Shaping a nanobody against the ParE toxin

A tyrosine on a helical face of ParE marked the site, with leucines, valines and several arginines around it. The target was the toxin of the type II parDE toxin-antitoxin system of Mesorhizobium. All structures and binding effects described here were computed, and none was measured.

Target sequence: MSRRVRFRPAARVDLRELYLYIADHASPAVAVAYVRRIRVACEKLEFMSRRGQPRDDLGYGIRTLPFEGRATIVYRIDDIGVQIARVFPAGRDYSSKDIPDET

Starting nanobody: QVQLQESGGGLVQPGGSLRLSCAASGRTSGIYAWSWFRQAPGKEREFVATAFLDVDMTFYADSVQGRFTVSRDNAKNTVYLQMNSLKPEDTAVYYCAIYIQRSGGYNEQYWGQGTQVTVSS

Numbering runs sequentially along each chain, without an antibody scheme. In the starting model, the binder's CDR2 lay across target L15, Y19, V32 and V35, while framework F37 and F47 covered target P28, Y19 and L20. Each candidate carried swaps in the nanobody and was compared with the template, the best design so far.

The first candidate, F52Y/Y99H, changed a CDR2 ring resting on target V32 and V35 and a CDR3 ring against target A29 and V32. Predicted affinity was much lower, and no reliable pose emerged. Added polarity may have suited this greasy patch poorly.

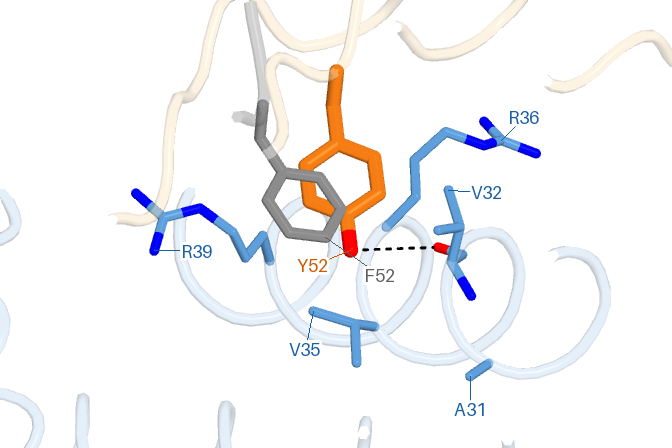
F52Y near target V32, V35 and R36, with the old side chain gray, the new one orange and target residues blue. Each close-up shows one of several predicted models, with close polar atoms joined by dashes; the discussion ignores those that don't recur across predictions.

In M57F/Y99D, the binder's methionine had touched target F7, R12, L15 and R39, and its tyrosine target A29 and V32. This was a poorer predicted binder. F57 lost target F7 and D99 lost target A29, suggesting that both covered less nonpolar surface.

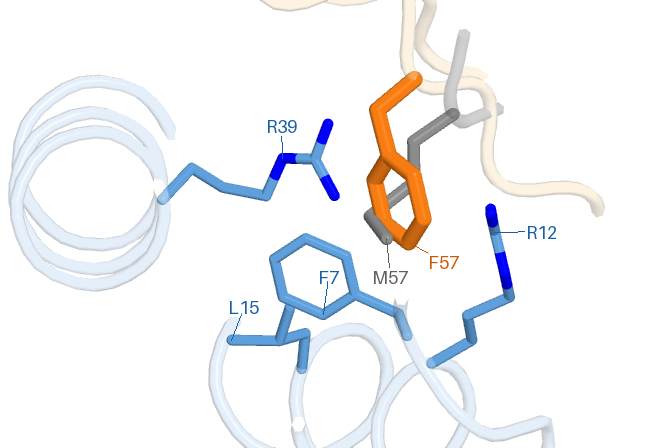
M57F among target F7, R12, L15 and R39.

T50V/N107D replaced a CDR2 threonine hydrogen-bonded to target Y19 and a CDR3 asparagine that grazed target A33. Predicted affinity increased, and the candidate became the template. Binder V50 now packed against the tyrosine, while D107 remained peripheral. Either nonpolar contact or extra negative charge near an arginine-rich surface could have been responsible.

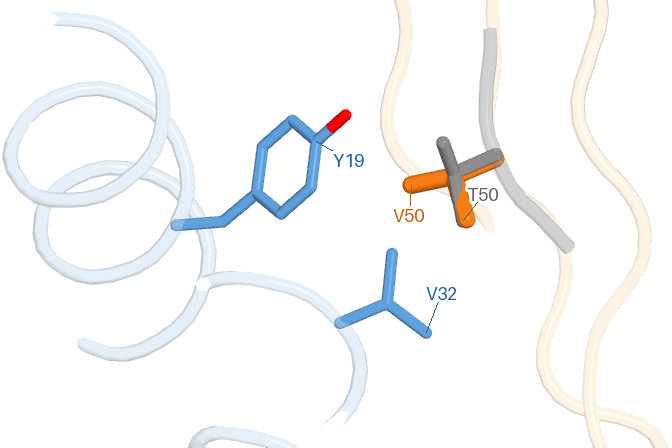
T50V beside target Y19 and V32.

D54E/Y99V lengthened a CDR2 acid, by now paired with target R39, and shrank the residue over target A29 and V32. The modelled interface improved, and both swaps were kept. Binder E54 formed salt bridges with target R36 and R39, and binder V99 and A33 met target V32. The longer reach may have helped, though its effect was not isolated.

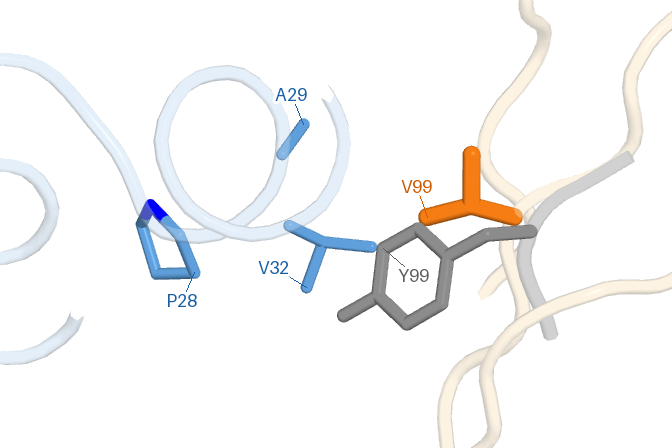
Y99V beside target P28, A29 and V32.

E54L/Q101I exchanged that bridging glutamate and a CDR3 glutamine hydrogen-bonded to target R36. Predicted affinity decreased sharply. L54 only brushed target R39, and I101 only brushed target R36, presumably because hydrocarbon offered the arginines neither a countercharge nor a hydrogen-bond acceptor.

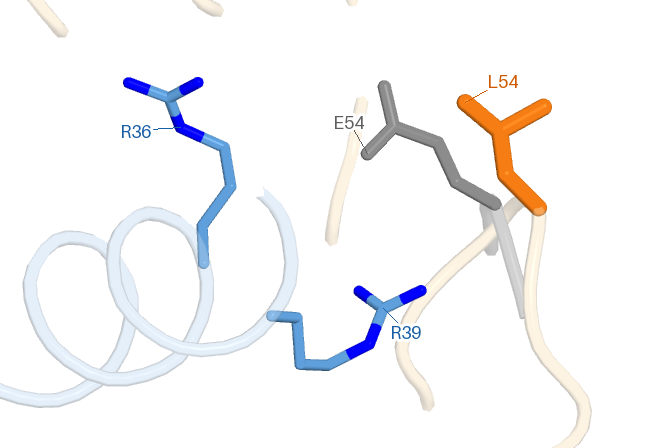
E54L near target R36 and R39.

V50Y/F52T altered the binder valine against target Y19 and the phenylalanine against target V32 and V35. The pair was expected to hurt greatly, and the complex could not be modelled with confidence. Tyrosine may have crowded one spot while threonine underfilled the other.

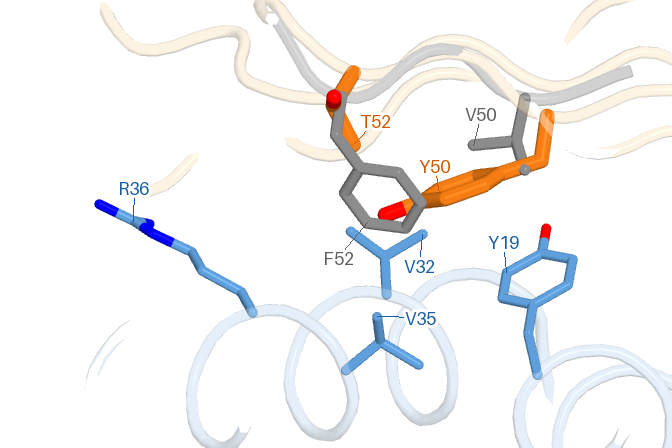
V50Y/F52T with target Y19, V32, V35 and R36.

V50T/M57F involved the same valine on target Y19 and the methionine then touching target F7 and L15. It made a much poorer predicted binder. T50 regained its hydrogen bond, and F57 met target F7, R12 and L15, so lost contacts did not explain the result. A hydroxyl can, however, cost more to strip of water than its bond repays.

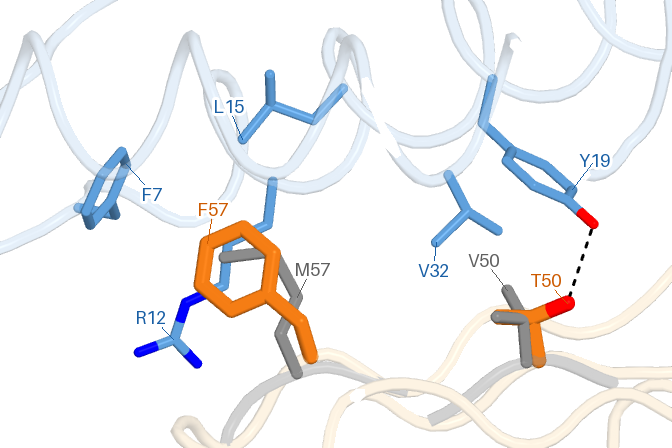
V50T/M57F with target F7, R12, L15 and Y19.

A33P/Q101D changed a CDR1 alanine lying on target V32 and the glutamine bonded to target R36. Predicted affinity fell steeply, with no dependable pose to inspect. Proline may have distorted the backbone, and aspartate may have been too short to replace glutamine.

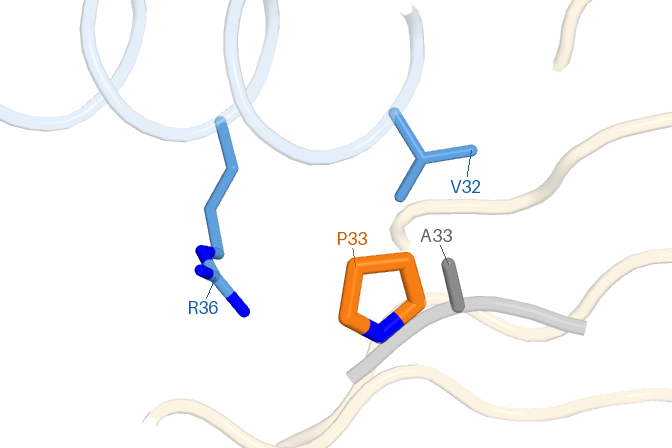
A33P beside target V32 and R36.

In A33W/M57D, the binder's alanine had touched target V32 and its methionine target F7 and L15. The modelled interface deteriorated severely, leaving the binder's placement uncertain. A bulky ring in a small space and a charge on nonpolar surface were both plausible causes.

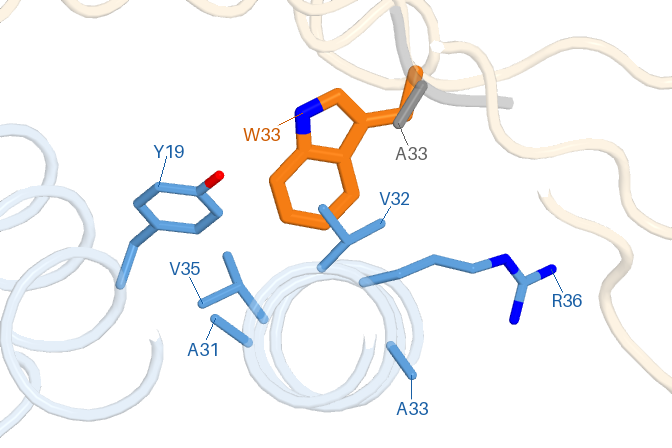
A33W near target Y19, V32, V35 and R36.

D56G/D107N replaced binder aspartates that only skimmed target R12 and A33, respectively. Predicted affinity was far lower. G56 made no stable contact, N107 stayed marginal, and binder E54 lost its bridge to target R39. Such light contacts hardly accounted for the effect, so overall charge or loop shape may have mattered.

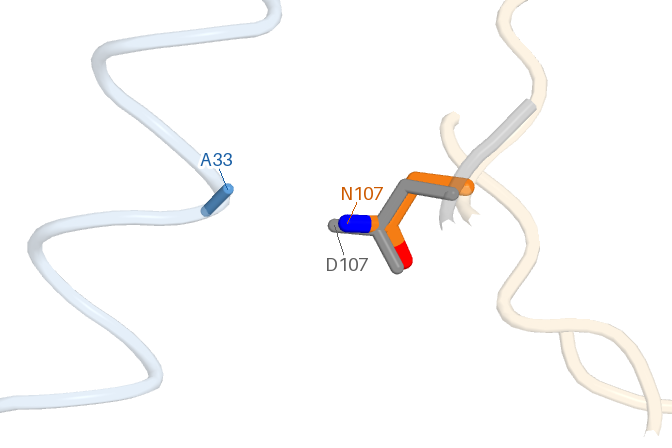
D107N beside target A33.

V50T/E54D restored starting residues in place of the valine on target Y19 and the glutamate bridging target R36 and R39. This was expected to hurt considerably. T50 hydrogen-bonded to the tyrosine again, and D54 bridged only to target R39. The result suggested that V50, E54 or both had contributed to this template.

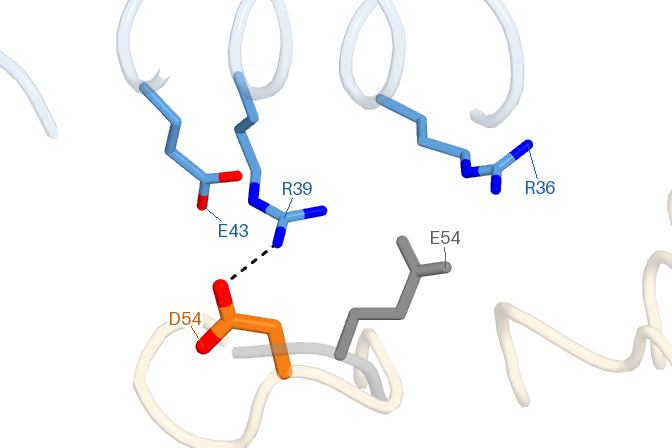
E54D near target R36, R39 and E43.

Y32N/Q109Y changed a CDR1 tyrosine lying against target V32 and R36 and a CDR3 glutamine on target A29. A large decrease in predicted affinity followed. Y109 added contact with target P28, but N32 lost target V32 and binder E54 lost its bridge to target R39. Gains at the rim apparently did not offset those losses.

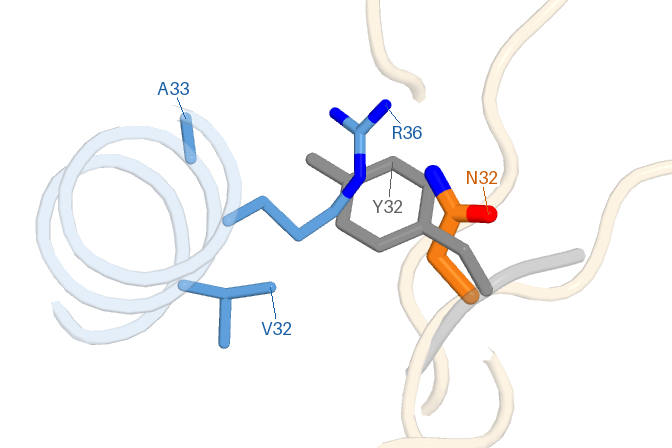
Y32N beside target V32, A33 and R36.

E54D/V55W shortened the acid bridging target R36 and R39 and enlarged a CDR2 valine that touched target R39. Predicted affinity was higher, and this became the template. W55 spread over target F7, L15, V35 and R39, while binder M57 gave up target L15. Binder L53 and D54 made backbone hydrogen bonds with target R39, and binder D56 formed a salt bridge with target R12. Filling this hydrophobic patch, together with the new bonds, probably outweighed the glutamate's lost bridges.

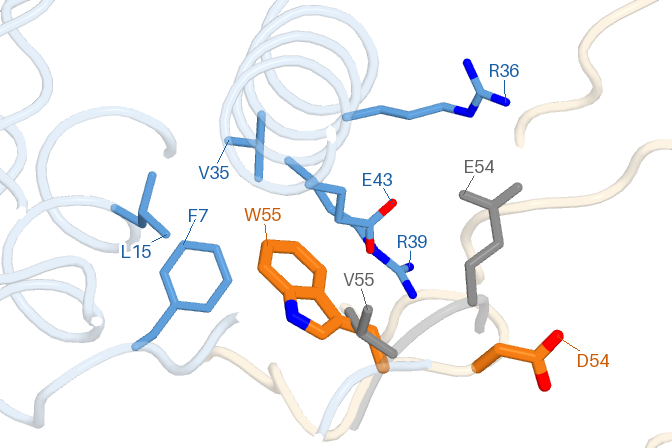
E54D/V55W among target F7, L15, V35, R36 and R39.

A33I/F52P replaced the binder alanine on target V32 and the phenylalanine on target V32 and V35. The candidate was a far poorer predicted binder and had no trustworthy pose. Crowding by isoleucine, loss of the ring or strain from proline could each have contributed.

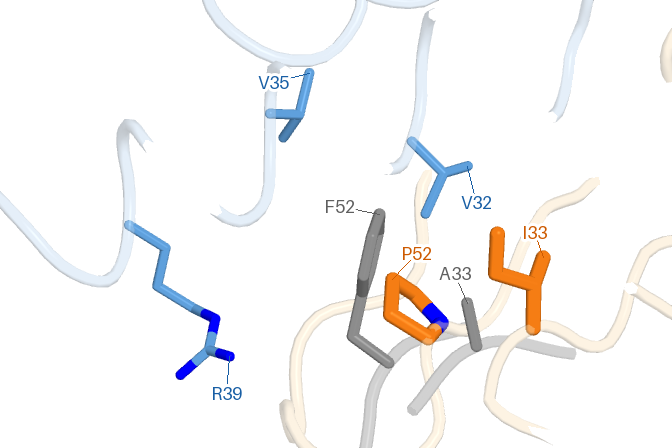
A33I/F52P near target V32, V35 and R39.

Y32W/F59W enlarged the CDR1 ring on target V32 and R36 and a CDR2 ring on target L15, R16 and Y19. Predicted affinity decreased. W59 added target V35 and binder D107 bridged to target R36, but W32 lost target V32 and binder Q101 lost its hydrogen bond. The larger rings may have disturbed an already close fit.

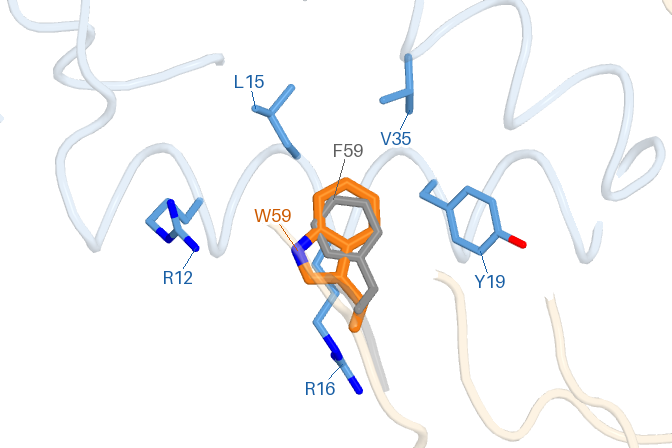
F59W among target R12, L15, R16, Y19 and V35.

W55D/D56Y exchanged the tryptophan covering target F7, L15, V35 and R39 and the aspartate bonded to target R12. The modelled interface deteriorated markedly. D55 paired with target R39 but left the hydrophobic residues, Y56 found no lasting partner, and the backbone bonds to target R39 disappeared. New salt bridges seemed a poor substitute for what was lost.

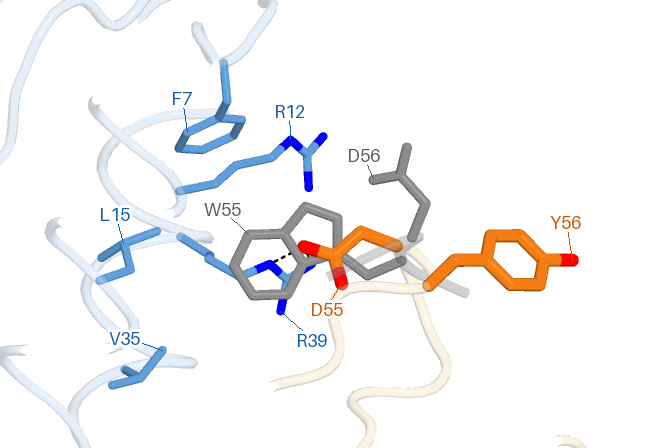
W55D/D56Y with target F7, R12, L15, V35 and R39.

W55V/M57K changed the same tryptophan and the methionine against target F7 and R12. Predicted affinity dropped greatly, and no convincing pose was found. Valine probably uncovered the patch, while lysine would have brought positive charge close to the target's arginines.

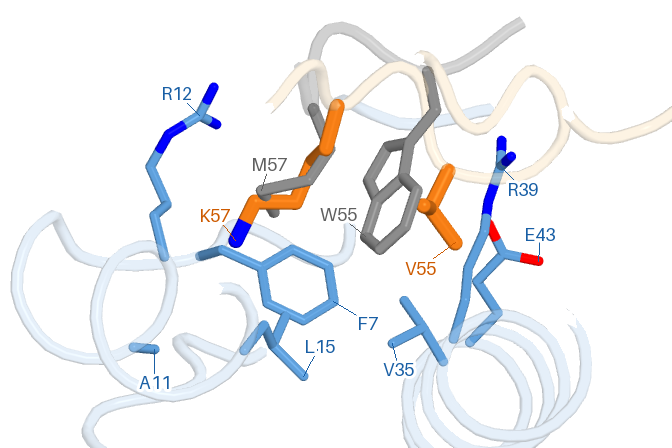
W55V/M57K laid onto the template's pose, near target F7, R12, L15, V35 and R39.

A33F/W55Q altered the binder alanine on target V32 and the tryptophan over target F7, L15, V35 and R39. The swaps were expected to hurt substantially, and the binding geometry remained unresolved. Phenylalanine may have been too large for its place and glutamine too polar.

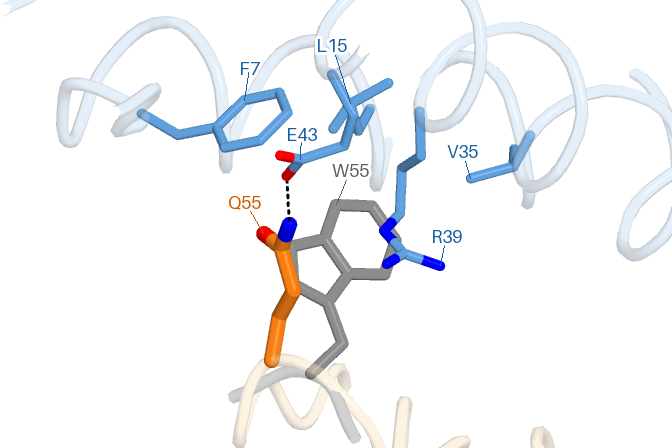
W55Q near target F7, L15, V35 and R39.

The best design was the template produced by E54D/V55W, a far better predicted binder than the starting nanobody, with a confidently modelled interface. It carried T50V/V55W/Y99V/N107D, position 54 having returned to aspartate.

Final nanobody: QVQLQESGGGLVQPGGSLRLSCAASGRTSGIYAWSWFRQAPGKEREFVAVAFLDWDMTFYADSVQGRFTVSRDNAKNTVYLQMNSLKPEDTAVYYCAIVIQRSGGYDEQYWGQGTQVTVSS

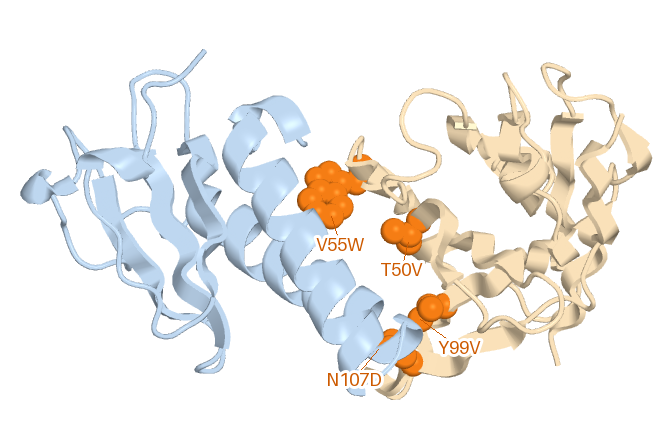
The final complex, with the target pale blue, the binder pale orange and side chains that differ from the start as orange spheres.

The predictions favored a hydrophobic core built mainly from CDR2: tryptophan at binder position 55 over target F7, L15 and V35, valine at 50 against target Y19, phenylalanines at 52 and 59, and a flexible methionine at 57. Around target V32, they favored binder Y32, a small A33 and a compact V99. The target's arginines were best met by polar partners, with binder D56 at R12, framework D62 at R16, Q101 at R36, and the loop around an acidic position 54 at R39. An acid at binder position 107 may also have helped.

Because swaps came in pairs, these individual preferences remained inferences. The predictions argued against bulk or proline at binder position 33, replacing F52, putting polar or charged side chains at 55 or 57, and removing the binder's acids, even those that scarcely reached the target.